# Designing a minibinder for a bacterial polymerase nucleotidyl transferase domain-containing protein

Target sequence: MVTVSDEILEKLKRFLGMVSASGLHVERAILFGSYAKGSGGTWSDIDIALVSKDFTGIGFYDRKRVNPFLIKVDSRIEPHPFRSEDFTEENPFVKEILKQGIEITRDI

Starting binder: DEREEEILLIRKLLREIKRNIRDLRFGDLSPEQRRDIIEYMRELASYIREFFRENPDLDVEEFKEMLRFLERWFRF

Predicted starting complex, target first:
């Protein structure tokens, strides 16, 4: 019944904790791709959408902002940053993420 | 498992270069932003090339295709 292993979830929460501690406010974090579908193997990328008002909207800079933390946790983590205003169903990629993705962001 | 971690890191750096090439070709970037991206990509490409020079037994087909993209930077 669980499509995502406890190990992967723990790694993502650790990654998000480091990102948050660095001062970047992540509004939503959504696991998608092979791990969200239950088809991920050991070497598959761990695709995670990160939504924040603190992102610039320029992929290069936004990825650089979070890449140092993923290396410390698991290099398979592939971040997909989105500004809050860009994370809408008008974008077909965002629509697919919302359809298949598993929300990791918690306000607990 | 240091070897597996290094391979995963290299694969991620190659994907980062590929994404940055896409940004340079299709992005709406200022001259300073283009310069930042190109300079960063040159550093990544140098690191990746040196890694494969030191590890020739890791010359797999997947990496060969990505290394062809890197050759364009060394023609300038």
């Amino acid at each position: 019944m669980v499509t995502v292993s406890d190990e992967i979830l723990e790694k993502l929460k650790r990654f998000l904790g480091m990102v948050s501690a660095s001062g970047l406010h992540v509004e939503r974090a959504i696991l998608f791709g092979s791990y969200a579908k239950g088809s991920g193997g050991t070497w598959s990328d761990i695709d995670i959408a990160l939504v924040s008002k603190d992102f610039t909207g320029i992929g290069f800079y936004d990825r650089k902002r979070v890449n140092p933390f993923l290396i410390k946790v698991d290099s398979r983590i592939e971040p997909h940053p989105f500004r809050s205003e860009d994370f809408t169903e008008e974008n077909p990629f965002v629509k697919e993420i919302l359809k298949q993705g598993i929300e990791i962001t918690r306000d607990i | 498992d240091e070897r597996e971690e290094e391979i995963l890191l290299i694969r991620k750096l190659l994907r980062e270069i590929k994404r940055n090439i896409r940004d340079l070709r299709f992005g709406d970037l200022s001259p300073e932003q283009r310069r930042d991206i190109i300079e960063y990509m040159r550093e990544l490409a140098s690191y990746i090339r040196e890694f494969f020079r030191e590890n020739p037994d890791l010359d797999v087909e997947e990496f060969k295709e990505m290394l062809r993209f890197l050759e364009r930077w060394f023609r300038f």

Every structure and binding effect described here is a computed prediction, not a measurement.

## The middle of the binder's first helix

Problem: What do p.Arg11Ala, p.Lys12Arg and p.Arg15Ile do to the starting binder?

Solution: Computed binding goes down. Neither this candidate nor the starting binder settles into a reliable pose, so contacts cannot explain the difference. The start remains the baseline, the best design so far.

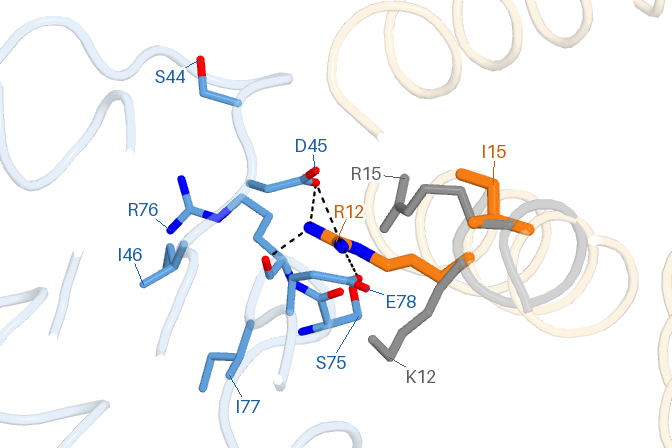
Binder mutations p.Lys12Arg and p.Arg15Ile near target Asp45, Ile77 and Glu78, with old side chains gray, new ones orange and target residues blue. Each close-up shows one of several predicted models, with close polar atoms joined by dashes; the description keeps to bonds found in a majority of the models.

Problem: How does p.Arg19Tyr alone fare?

Solution: It is predicted to strengthen binding and becomes the baseline. A well-defined pose appears, with binder Tyr19 lying against target Arg63 and hydrogen bonding to Glu78 on a target strand. Tyrosine plausibly offers Arg63 a flat surface where arginine would have brought a like charge.

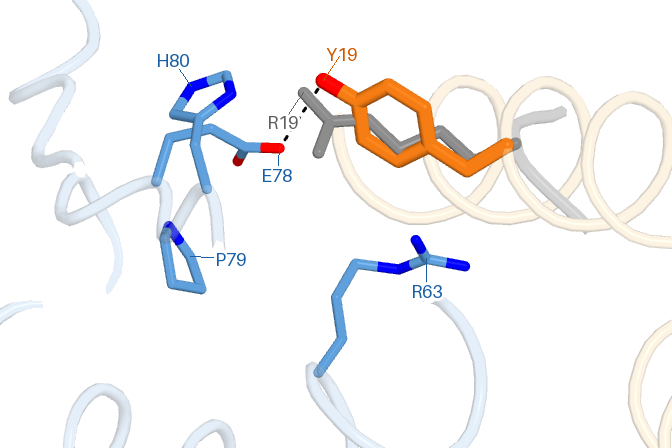
Binder p.Arg19Tyr with target Arg63, Glu78 and His80.

## Along both binder helices

Problem: What follows from pairing p.Glu16Ser in the first helix with p.Gln33Leu in the second?

Solution: The pair is expected to reduce affinity sharply and is dropped. In the baseline, binder Glu16 forms a salt bridge with target Arg63, and binder Gln33 rests on target Tyr61. The candidate has no dependable pose. Serine cannot keep the salt bridge, but either mutation could be responsible.

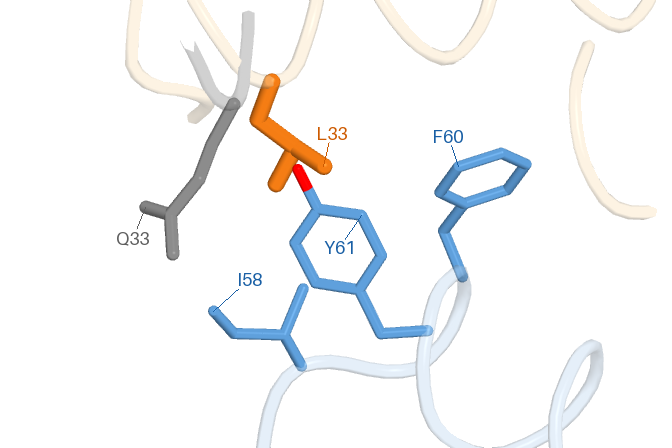
Binder p.Gln33Leu with target Ile58, Phe60 and Tyr61.

Problem: What is the effect of p.Leu8Arg, early in the first helix?

Solution: Computed binding is about the same, and Leu8 stays. Both side chains lie against Trp43 in a target loop, arginine's long carbon stem probably standing in for leucine.

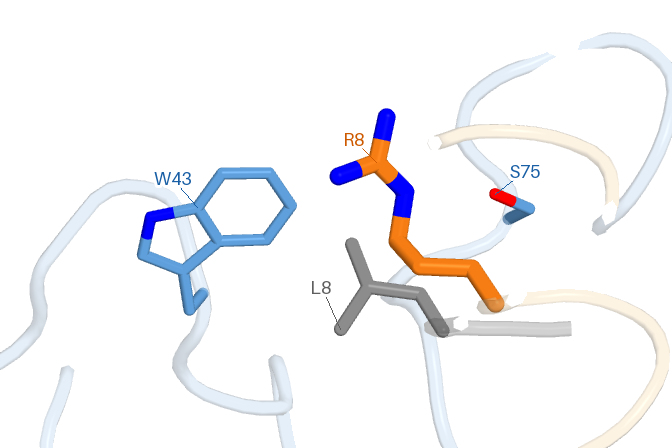
Binder p.Leu8Arg with target Trp43 and Ser75.

Problem: How do p.Arg15Asn and p.Tyr19Phe compare with the baseline?

Solution: Predicted affinity hardly moves, and neither is kept. Binder Arg15 forms salt bridges with target Asp45 and Glu78, whereas Asn15 only hydrogen bonds to Asp45. Binder Phe19 lacks the hydroxyl that bonds to Glu78 but packs against target Arg63, Glu78 and His80. Binder Glu16 also ends up near the like-charged Glu78. The broader ring packing may offset these costs.

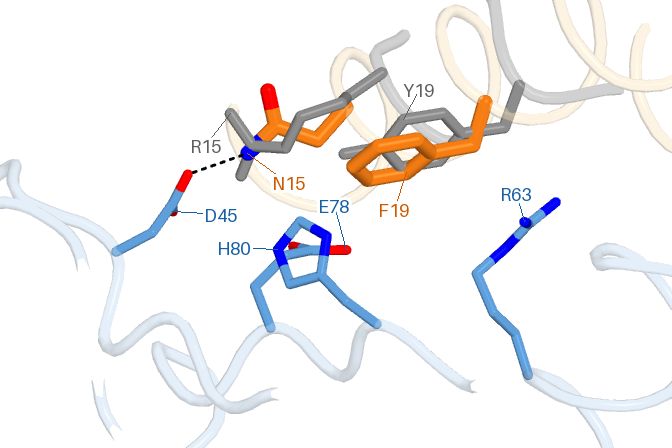
Binder p.Tyr19Phe and p.Arg15Asn with target Asp45, Arg63, Glu78 and His80.

Problem: What happens with p.Glu16Asp and p.Asn20Gln?

Solution: The combination is computed to be unfavorable and is set aside. Binder Glu16 and Asn20 both engage target Arg63, by salt bridge and hydrogen bond respectively, and the candidate's placement becomes uncertain. Aspartate keeps the charge but may lack the reach, though the mutations are not separated here.

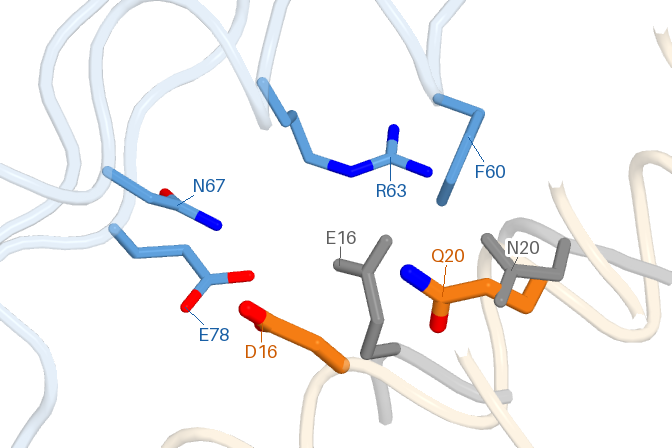
Binder p.Glu16Asp and p.Asn20Gln with target Phe60, Arg63 and Asn67.

## Around target Phe60 and Tyr61

Problem: What does p.Asp36Lys do in the second helix?

Solution: Computed binding goes down steeply, so Asp36 stays. This binder residue hydrogen bonds to target Tyr61, and with lysine no reliable pose is found. A short carboxylate can accept a bond from a tyrosine hydroxyl, while a long, positive amine cannot, which may explain the loss.

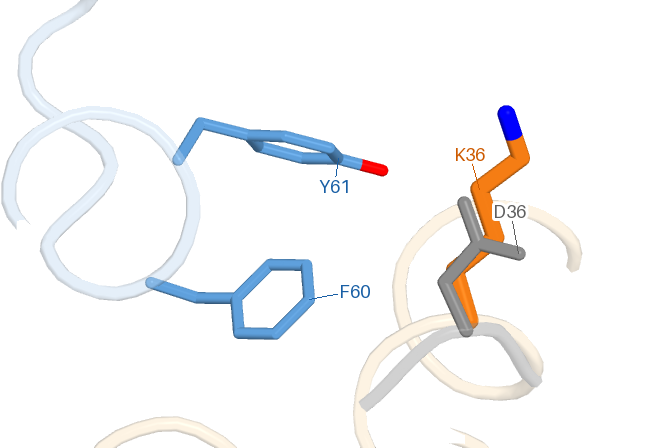
Binder p.Asp36Lys with target Phe60 and Tyr61.

Problem: And p.Asp23Leu, late in the first helix?

Solution: It is predicted to weaken binding greatly and is discarded. Binder Asp23 sits against target Gly59, hydrogen bonds to the Phe60 backbone and forms a salt bridge with Arg63. Leucine can make neither polar interaction, and the pose becomes uncertain. This spot at the start of a target helix appears to want an acid.

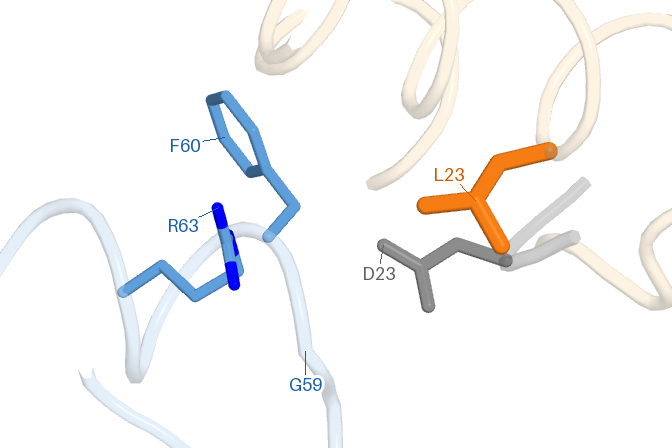
Binder p.Asp23Leu with target Gly59, Phe60 and Arg63.

## The binder's helices and connecting loop

Problem: What comes of p.Glu5Lys, p.Leu8Thr and the loop mutation p.Leu29Met?

Solution: Together they are computed to be highly unfavorable, and the baseline stands. Before mutation, binder Glu5 grazes target Trp43, Leu8 packs against it, and Leu29 meets target Ile58. Afterward there is no trustworthy pose. Threonine may cover the tryptophan poorly and suits helices less well, but its share is unknown.

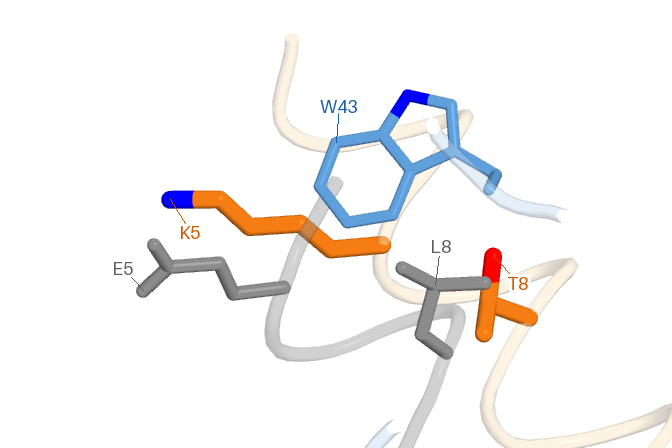
Binder p.Leu8Thr and p.Glu5Lys with target Trp43.

Problem: How does a candidate with p.Glu4Arg, p.Leu29His and p.Ile37Ala fare?

Solution: Predicted affinity falls a long way, and nothing carries forward. In the baseline, binder Glu4 hydrogen bonds to target Trp43, while binder Leu29 and Ile37 pack against target Ile58 and Phe60. The candidate cannot be placed with confidence, perhaps because several supports weaken at once.

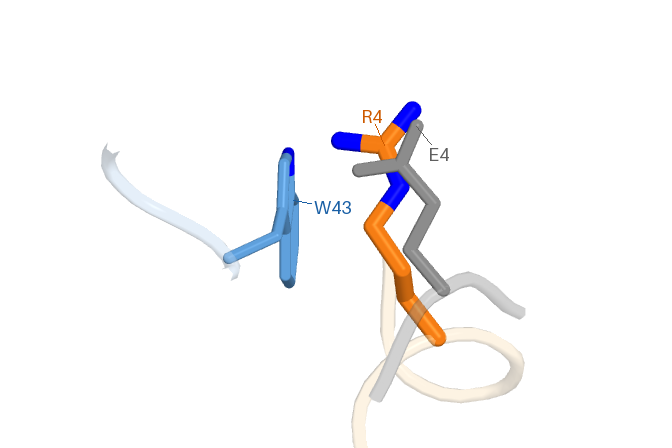
Binder p.Glu4Arg with target Trp43.

Problem: What about p.Arg15Lys, p.Asn20Gln and p.Asp28Val?

Solution: The predicted effect is roughly neutral, so the baseline is unchanged. Binder Lys15 keeps the salt bridge to target Asp45 but not to Glu78, against which binder Tyr19 now packs. Binder Gln20 trades the hydrogen bond to target Arg63 for packing on Phe60. In the binder's loop, position 28 has no lasting contact either way, and Leu29 leaves target Ile58. Since Gln20 is tolerated here, p.Glu16Asp looks the likelier cause of the earlier loss.

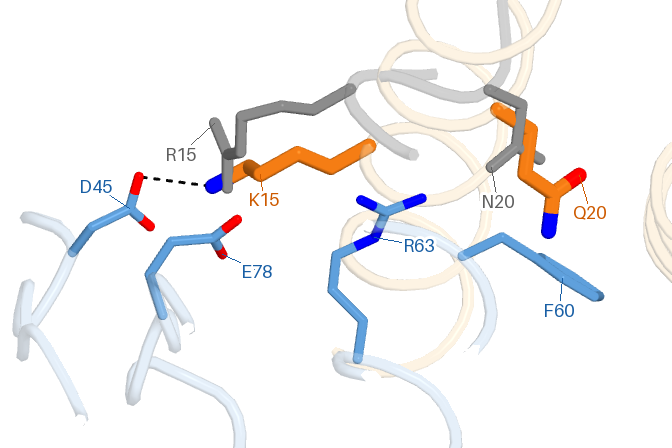
Binder p.Arg15Lys and p.Asn20Gln with target Asp45, Phe60, Arg63 and Glu78.

## Facing the target's helix and strand

Problem: What results from p.Lys12Phe in the first helix with p.Tyr40Thr in the second?

Solution: This candidate is expected to enhance affinity greatly and becomes the baseline. Binder Lys12 bonded to the target's Ile77 backbone and formed a salt bridge with Glu78. Phe12 instead lies against Asn67, Leu70 and Ile71 on the target helix. Binder Thr40 packs against target Phe60, as Tyr40 did.

Elsewhere, binder Ile7 and Arg11 reach target Trp43 and binder Leu8 reaches target Arg76, while binder Glu16 and Leu29 stop packing on Arg63 and Ile58. Covering a hydrophobic patch with a ring is a plausible source of the gain, but neither mutation is tested alone.

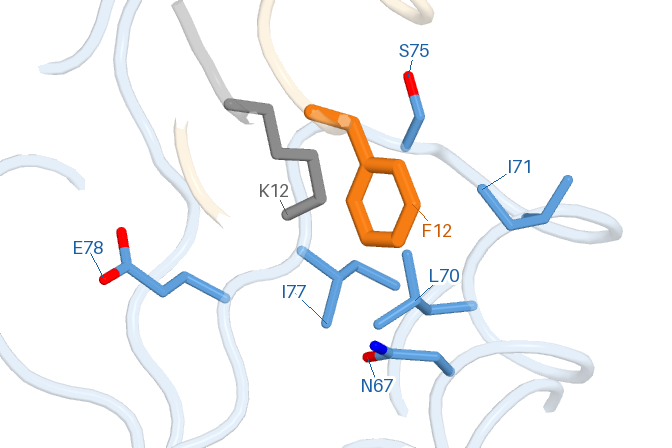
Binder p.Lys12Phe with target Asn67, Leu70, Ile71 and Glu78.

Problem: How do p.Leu9Tyr and p.Glu54Leu affect this baseline?

Solution: Computed binding stays about level, and the pair is not adopted. Binder Leu9 only brushes target Ser75, whereas Tyr9 packs against target Ile71. Position 54, in the binder's second helix, makes no stable contact in either form. An added contact need not raise predicted affinity.

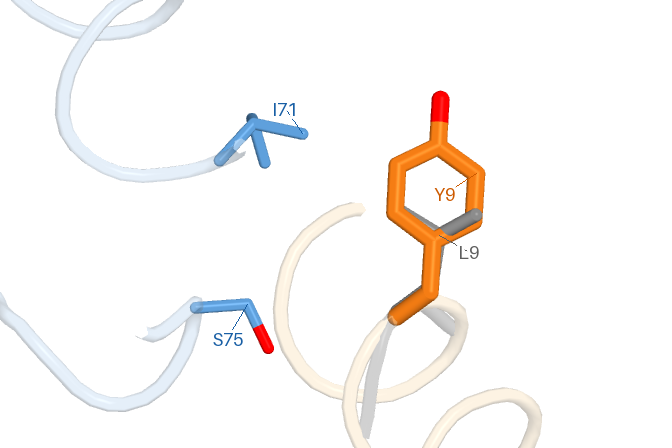
Binder p.Leu9Tyr with target Ile71 and Ser75.

Problem: What do p.Arg15Trp, p.Arg22Trp and p.Ile37Phe do together?

Solution: They are predicted to weaken binding severely and are dropped. Binder Arg15 pairs with target Asp45 and Glu78 and bonds to the Ile77 backbone. Binder Arg22 sits near the like-charged target Arg63, and binder Ile37 rests on target Phe60. The candidate has no credible pose. Tryptophan may be too bulky and nonpolar for the acidic site at position 15, though the other rings could also interfere.

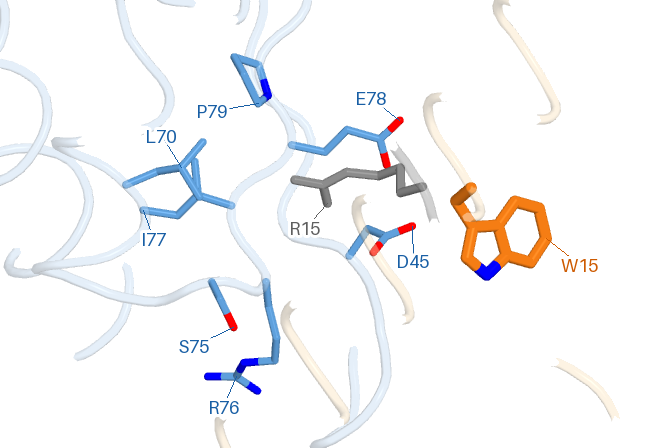
Binder p.Arg15Trp, laid onto the baseline's pose, with target Asp45, Ile77 and Glu78.

Problem: What happens when p.Leu8Arg is combined with p.Glu16Lys?

Solution: Computed binding goes down, so the baseline holds. Binder Leu8 packs against target Trp43 and Arg76, but Arg8 merely skims Ser75, and binder Glu4 and Ile7 also leave Trp43. Binder Glu16 pairs with target Arg63 and hydrogen bonds to Asn67, whereas Lys16 rests on Asn67 and pairs with Glu78. Binder Arg15 shifts toward target Ser75 and Arg76, and binder Tyr19 gains a backbone hydrogen bond with Arg63.

The new contacts apparently do not repay the losses. Arg8 was neutral earlier, which casts suspicion on the charge reversal, but that was on a different baseline.

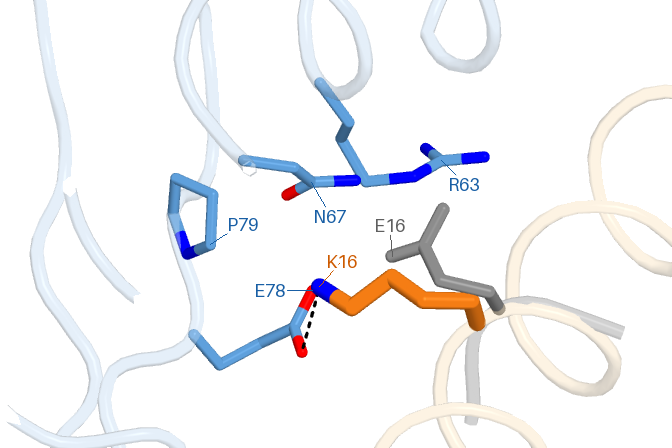
Binder p.Glu16Lys with target Arg63, Asn67 and Glu78.

Problem: What is the outcome of p.Leu9Tyr, p.Ile17Leu and p.Asp23Glu?

Solution: The set is computed to be favorable and becomes the baseline. Binder Tyr9 again reaches target Ile71, and position 17 stays clear of the target. Binder Glu23 preserves aspartate's packing and backbone hydrogen bond at target Phe60, as well as its salt bridge to Arg63. Binder Asp36 gains packing against target Tyr61. Tyr9 brought no clear gain with its earlier partner, and the contacts do not reveal which mutation matters here.

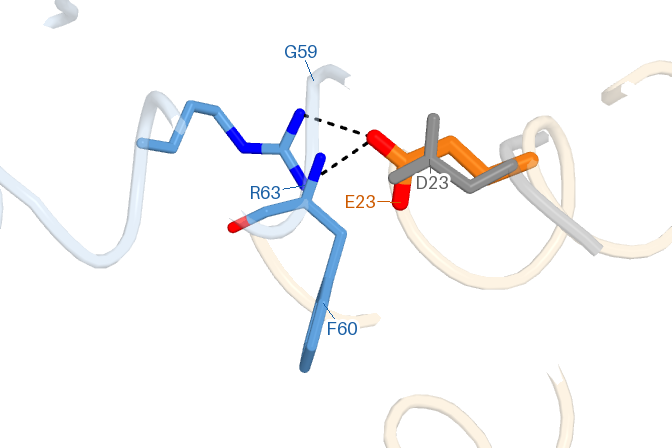
Binder p.Asp23Glu with target Gly59, Phe60 and Arg63.

## The whole interface

This last candidate is the best overall, with a confidently modelled interface and far stronger predicted binding than the start. It carries p.Leu9Tyr, p.Lys12Phe, p.Ile17Leu, p.Arg19Tyr, p.Asp23Glu and p.Tyr40Thr.

Final binder: DEREEEILYIRFLLRELKYNIRELRFGDLSPEQRRDIIETMRELASYIREFFRENPDLDVEEFKEMLRFLERWFRF

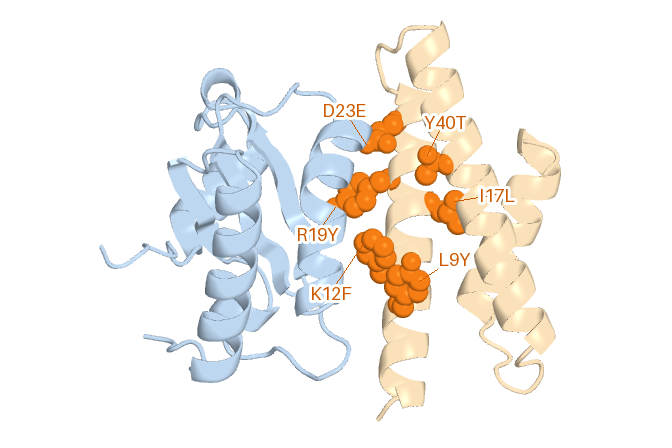
The final complex, with the target pale blue, the binder pale orange and side chains that differ from the start as orange spheres.

The predictions favor a first helix that matches each patch it crosses. Binder Glu4, Ile7, Leu8 and Arg11 supply packing surface for target Trp43, and Phe12 covers target Leu70 and Ile71, with Tyr9 alongside. Arginine at binder position 15 suits target Asp45 and Glu78, although lysine and asparagine are tolerated in combinations. Around target Arg63, the preference is for an aromatic ring at binder position 19, glutamate at 16 and an acid at 23. On the second helix, Ile37 and Thr40 meet target Phe60, while Gln33 and the hydrogen-bonding Asp36 meet Tyr61.

The clearest changes to avoid are leucine at binder position 23 and lysine at 36, each computed to be very costly alone. With less certainty, since they come in combinations, the predictions also disfavor shortening or reversing the charge of Glu16, large hydrophobic residues at 15, threonine at 8, and alanine or phenylalanine at 37.